Client: My target is an F5/8 type C domain-containing protein from Giardia, possibly just one domain of it: MAGPLLPCNFGVAENGARVVDFSSQYHHNSGVQNLVRQDPSVCWFTSVYAPLPQHVVVDMGQPVCLTRVGIFLHGENSQNPRRISFACGPDPACPEPLAEMDLPHRGGDHLCTLPSPRMARFVRYTILENFGGSGAYTTGLQLYGVPAQ

The starting minibinder is: PPLTEEEKKKLKALIKEALQVIKDVAGEIEDIDVEEIADKILDKVTDVASAKPVAAFLLMNLIDNIVKDHPEKMPQKQGKKLLEKVWDVIQG

This is the structural model for those sequences.
């Protein structure tokens, strides 16, 4: 019997995350795969002049008991997300709402602690609003939890 | 970590290259002081790891504002092409 599991970020490829669906991406070097890299030099950027909402669906690779969700942003500019949401489920349809967040116009980590732990394998991250730019970017996903049994 | 003086110099050169691309296309629409704007963008870059994407999105803000303020002279189709050129300079 292993000891208590420490929470980790299941929104990263190193821990099994893969993007399985998305609405748009601007350029191959700003593609959806960058969301799961935790590399502040890259990001996912949407198509420009495409309407919001824009989304990505991530397979965490296993069932996870999620406790915190959010994003990392490397800077502040008009392409920052202003309002985002998360949904989840056992399959890519992600029918269960998780969280919705209004974000300040700044970089850094933006995390929401869930009111109770939620089991999921798939998470849909949606950008609902930006700060006036032609598209919206996200540097990394933050999907903290422990593996589900 | 903060950029070294050498890193700032190299980044400033890239930013000025991108601004010149913008000025070549939009200089008759907006007055673009390459040196002044490059210094302003460089002041907002605080971390070497994210320096290029931070600079790239600030340059894209400038283009987005030109399209927003002057849509008859810089329509979205032309703005999109200019965004791609600037992205390639900084991120390519």

Where do they meet?

Consultant: On a patch of target loops. Every structure and binding outcome here is a prediction, with no measurement behind it.

From the binder's third helix, F57 rests against target C43, F45, H74, N77, Q79 and Y137, while N61 and D64 hydrogen-bond to a polar patch comprising target S78, Q79 and S134. The start of that helix and the preceding loop meet target P40, S41 and H74. On the fourth helix, Q76, K80 and L83 lie along target V48 and Y49, and W87 reaches target Y26, H27, N29 and S30.

Each variant is made from the best design so far, the incumbent, and compared with it. Mutations always refer to the binder.

Client: What does P53A do, early in the third helix?

Consultant: It ranks worse. Proline touches target S41 and H74, whereas alanine keeps only H74, and binder W87 also loses target H27. A lone methyl group probably covers too little of the surface that the proline ring occupies.

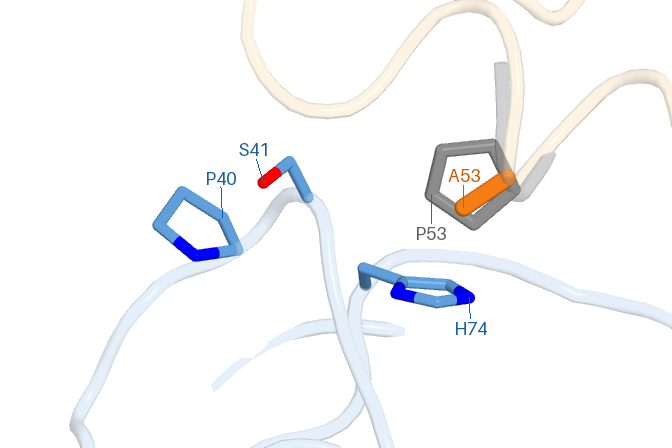
P53A beside target P40, S41 and H74, with the old side chain gray, the new one orange and target residues blue. In every panel, a dashed line is a polar contact in that particular model; the text goes by what most predictions agree on, which may be fewer bonds.

Client: And S50D, in the loop before that helix?

Consultant: Predicted binding is reduced. Serine lies against target P40 and H74, but aspartate retains just P40. A larger, charged group may fit this spot poorly, even with a histidine nearby as a potential partner.

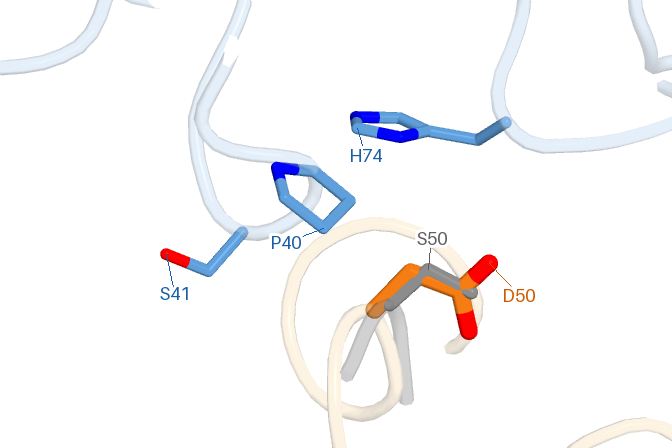
S50D with target P40, S41 and H74.

Client: How about D88N, on the fourth helix?

Consultant: This variant ranks better and becomes the incumbent. Aspartate only grazes target H27, asparagine has no lasting target contact, and binder F57 loses target H74, so the contacts don't explain the gain. Removing a negative charge at the interface's edge is one possible cause.

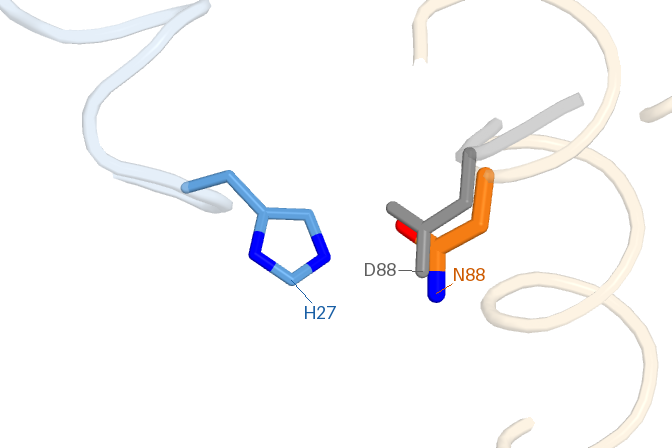
D88N near target H27.

Client: With N88 in place, what happens with L83K on the same helix?

Consultant: It ranks far worse. In the incumbent, leucine sits against target V48 and Y49; with lysine, the binder has no reliable placement. A plausible reason is the cost of taking a charged group out of water to face those largely nonpolar side chains.

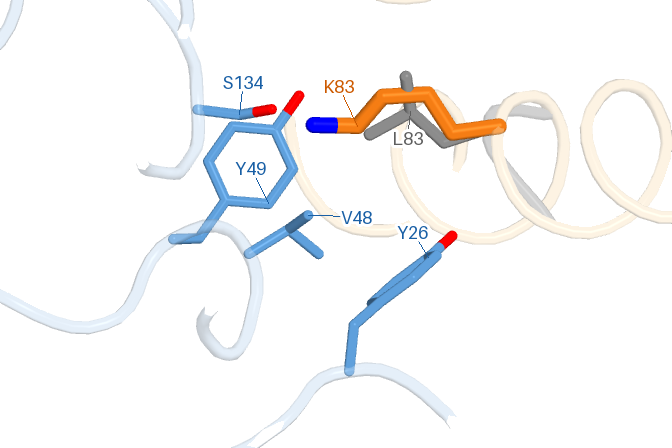
L83K overlaid on the earlier design's pose, with target Y26, V48, Y49 and S134.

Client: What about L83P?

Consultant: Predicted binding falls sharply. Leucine's packing against target V48 and Y49 gives way to a complex too uncertain to read. Proline lacks the backbone hydrogen that a helix needs in mid-course, so it may distort this one.

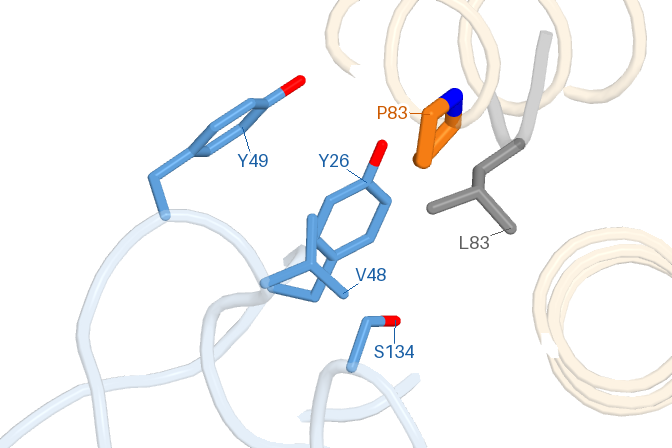
L83P among target Y26, V48, Y49 and S134.

Client: And L83S?

Consultant: That ranks about the same, so the incumbent keeps leucine. Serine gives up target V48 and Y49 and merely brushes Y26. Elsewhere, binder L58 gains contact with target N77 and binder D64 hydrogen-bonds to target Y49, while binder P53 loses target S41. These shifts may offset each other. They also suggest that lysine and proline do more harm than simply removing leucine's contacts.

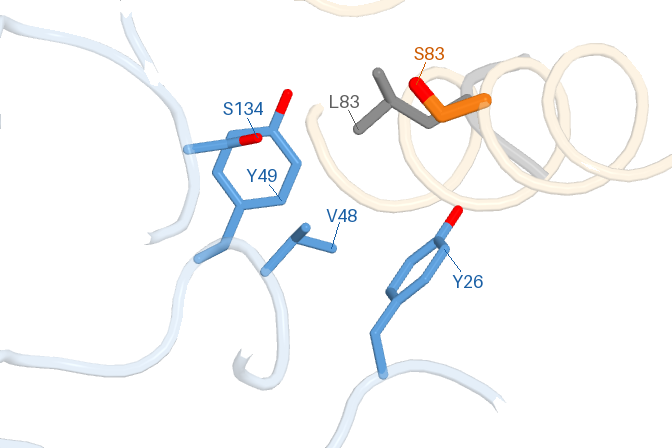
L83S with target Y26, V48, Y49 and S134.

Client: How does F57H fare, on the third helix?

Consultant: It is predicted to impair binding greatly. Histidine still meets target F45, N77, Q79 and Y137, losing only C43. The size of the drop suggests that the ring's character matters: a smaller, more polar ring probably suits these aromatic neighbours less well than phenylalanine does.

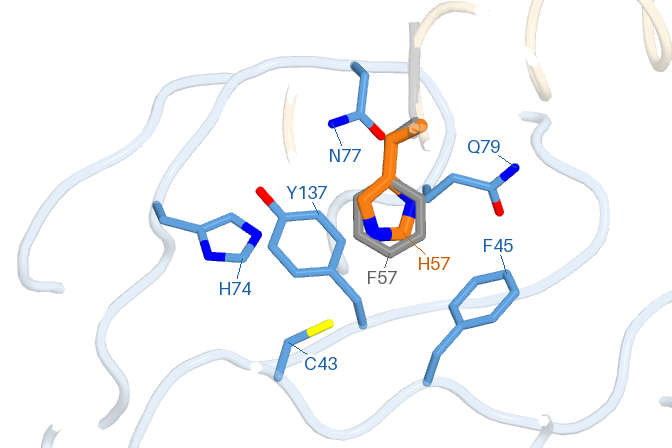
F57H surrounded by target C43, F45, H74, N77, Q79 and Y137.

Client: Back in the loop, what does S50H do?

Consultant: The variant ranks far worse. In this incumbent, serine touches only target H74, while histidine touches both P40 and H74, so the contacts alone don't account for the result. Taken with S50D, it suggests that the loop prefers a small side chain here.

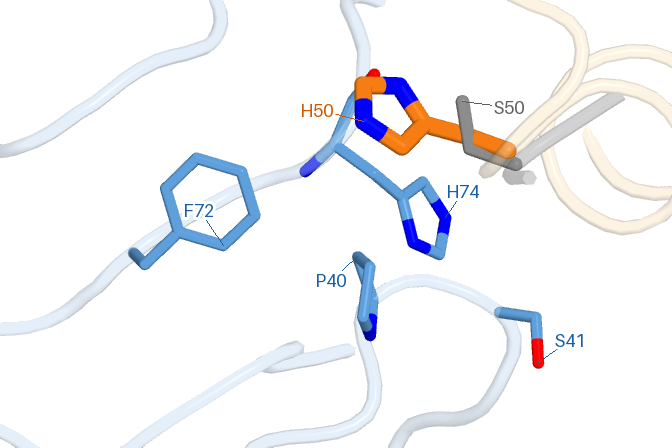
S50H next to target P40, S41, F72 and H74.

Client: What is the prediction for K80W, on the fourth helix?

Consultant: A large reduction in predicted binding. Lysine lies along target V48 and Y49, presumably using its flexible carbon chain. The tryptophan variant has no dependable docking arrangement, perhaps because a broad, rigid ring cannot follow the same path.

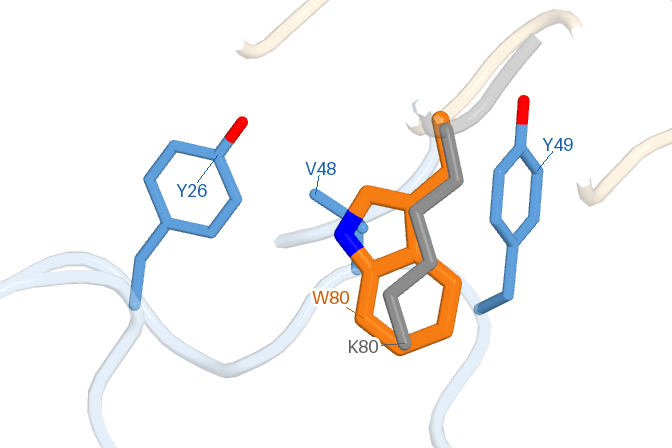
K80W overlaid on the earlier design's pose, with target Y26, V48 and Y49.

Client: And its neighbour, G79L?

Consultant: This one ranks much worse too. Glycine makes only glancing contact with target Y49, and with leucine the binder's position becomes uncertain. Having no side chain may let the helix approach that tyrosine, where leucine would crowd it.

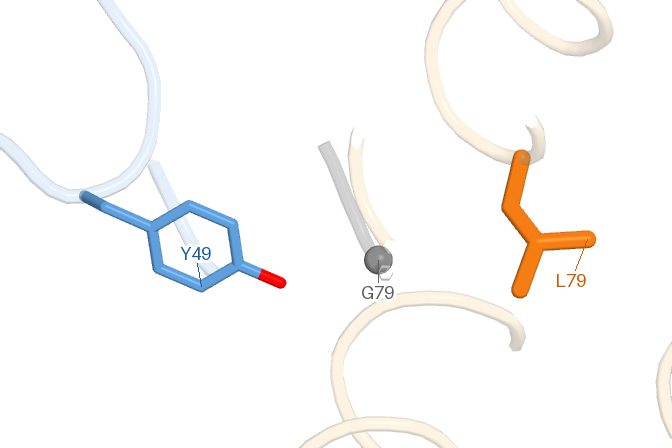
G79L superimposed on the earlier design's pose, beside target Y49.

Client: What comes of F57R?

Consultant: Binding is predicted to be severely impaired. Phenylalanine nestles among target C43, F45, N77, Q79 and Y137, whereas arginine yields no trustworthy complex. As with histidine, the likely problem is a polar group in a place suited to a nonpolar ring, here with a full charge as well.

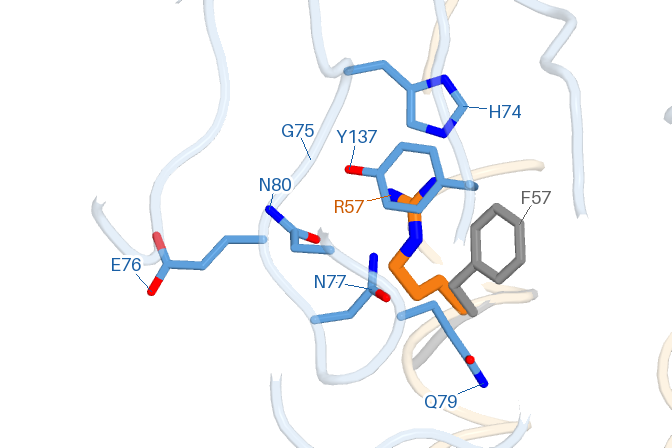
F57R laid onto the earlier design's pose, with target residues including H74, N77, Q79 and Y137.

Client: One turn along the third helix, how does N61D compare?

Consultant: It ranks better, and D61 joins N88 in the incumbent. Asparagine hydrogen-bonds to both the backbone and side chain of target S78. Aspartate keeps the backbone bond and the packing there, drops the side-chain bond and adds contact with target N77. Binder S50 also regains target P40, and binder K68 bonds to the backbone of target G132. A carboxylate may be the better acceptor for this loop, though the distant gains could contribute.

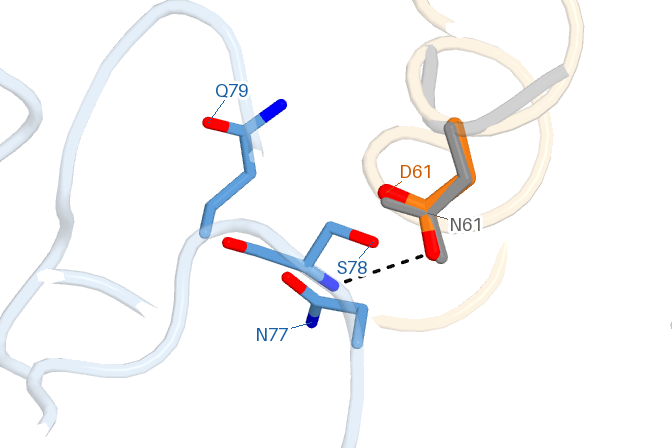
N61D facing target N77, S78 and Q79.

Client: What does P53L do to that design?

Consultant: Predicted binding is essentially unchanged, and proline stays. Leucine keeps target S41 and H74 and extends to V42 and C43. However, binder S50 loses target P40 and binder V54 loses target H74, so the extra reach may come at its neighbours' expense.

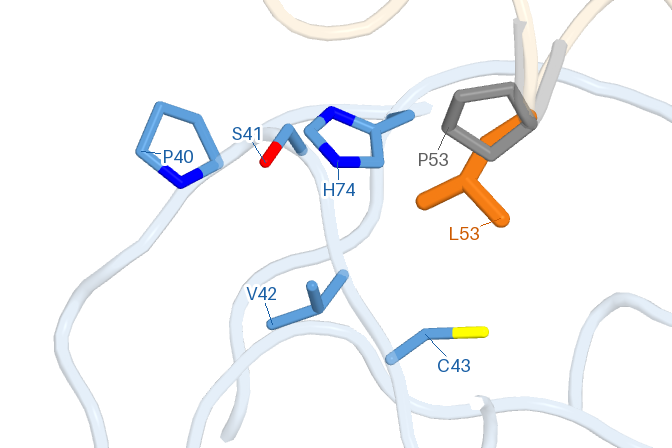
P53L with target P40, S41, V42, C43 and H74.

Client: And M60I, also on the third helix?

Consultant: The mutation is predicted to improve binding and is carried forward. Methionine touches target Y26 and F45, isoleucine only F45. Around it, binder D61 gains a hydrogen bond to target Q79, binder W87 reaches target F45, and binder L83 trades target Y49 for Y26. The shorter, branched side chain may allow both helices to settle more snugly.

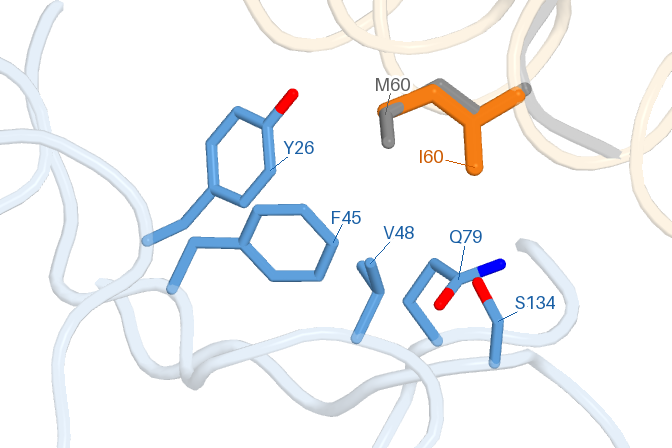
M60I amid target Y26, F45, V48, Q79 and S134.

Client: How does L83K behave with D61 and I60 present?

Consultant: Again it ranks far worse. Leucine now rests on target Y26 and V48, and the lysine variant cannot be placed with confidence. The same result in two backgrounds supports the idea that this spot tolerates a positive charge poorly.

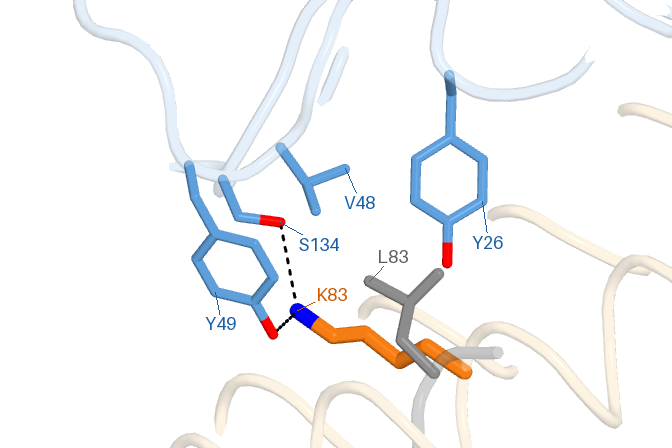
L83K near target Y26, V48, Y49 and S134.

Client: And P53L alongside I60?

Consultant: It ranks about level with the incumbent, which stands. Leucine exchanges proline's contacts with target S41 and H74 for V42 and C43. Binder V54 loses target H74, and binder Q91 loses a backbone hydrogen bond to target N29. Set beside P53A, this suggests that enough nonpolar bulk matters more here than any particular contact.

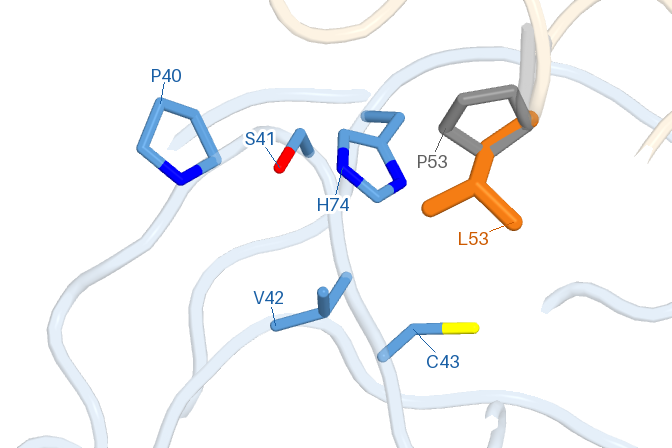
P53L beside target P40, S41, V42, C43 and H74.

Client: Which design is best overall?

Consultant: The one carrying M60I, N61D and D88N. It ranks far better than the start, and its interface is predicted with confidence: PPLTEEEKKKLKALIKEALQVIKDVAGEIEDIDVEEIADKILDKVTDVASAKPVAAFLLIDLIDNIVKDHPEKMPQKQGKKLLEKVWNVIQG

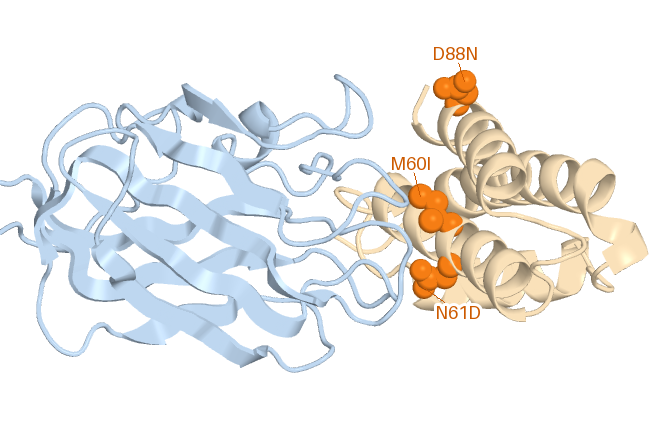
The whole final complex, with the target pale blue, the binder pale orange and side chains that differ from the start as orange spheres.

Client: So what does this target want from a binder?

Consultant: The predictions favor a nonpolar centre on the binder, with F57 against target C43, F45 and Y137 and a compact I60 against target F45. Beside it they favor hydrogen-bond acceptors, with binder D61 engaging target S78 and Q79. Binder D64 bonds to target Q79 and S134, and binder W87 spans target Y26, H27, N29, S30 and F45, though no variant tests either position.

Toward the binder's edges, the predictions favor a small serine at 50, proline or leucine at 53, glycine at 79, a flexible lysine at 80 and neutral asparagine over aspartate at 88. Position 83 accepts leucine or serine.

They argue against histidine or arginine at 57, lysine or proline at 83, trimming 53 to alanine, and added bulk at 50, 79 or 80. Judge each mutation by the whole interface, since a side chain that touches more of the target does not necessarily rank better.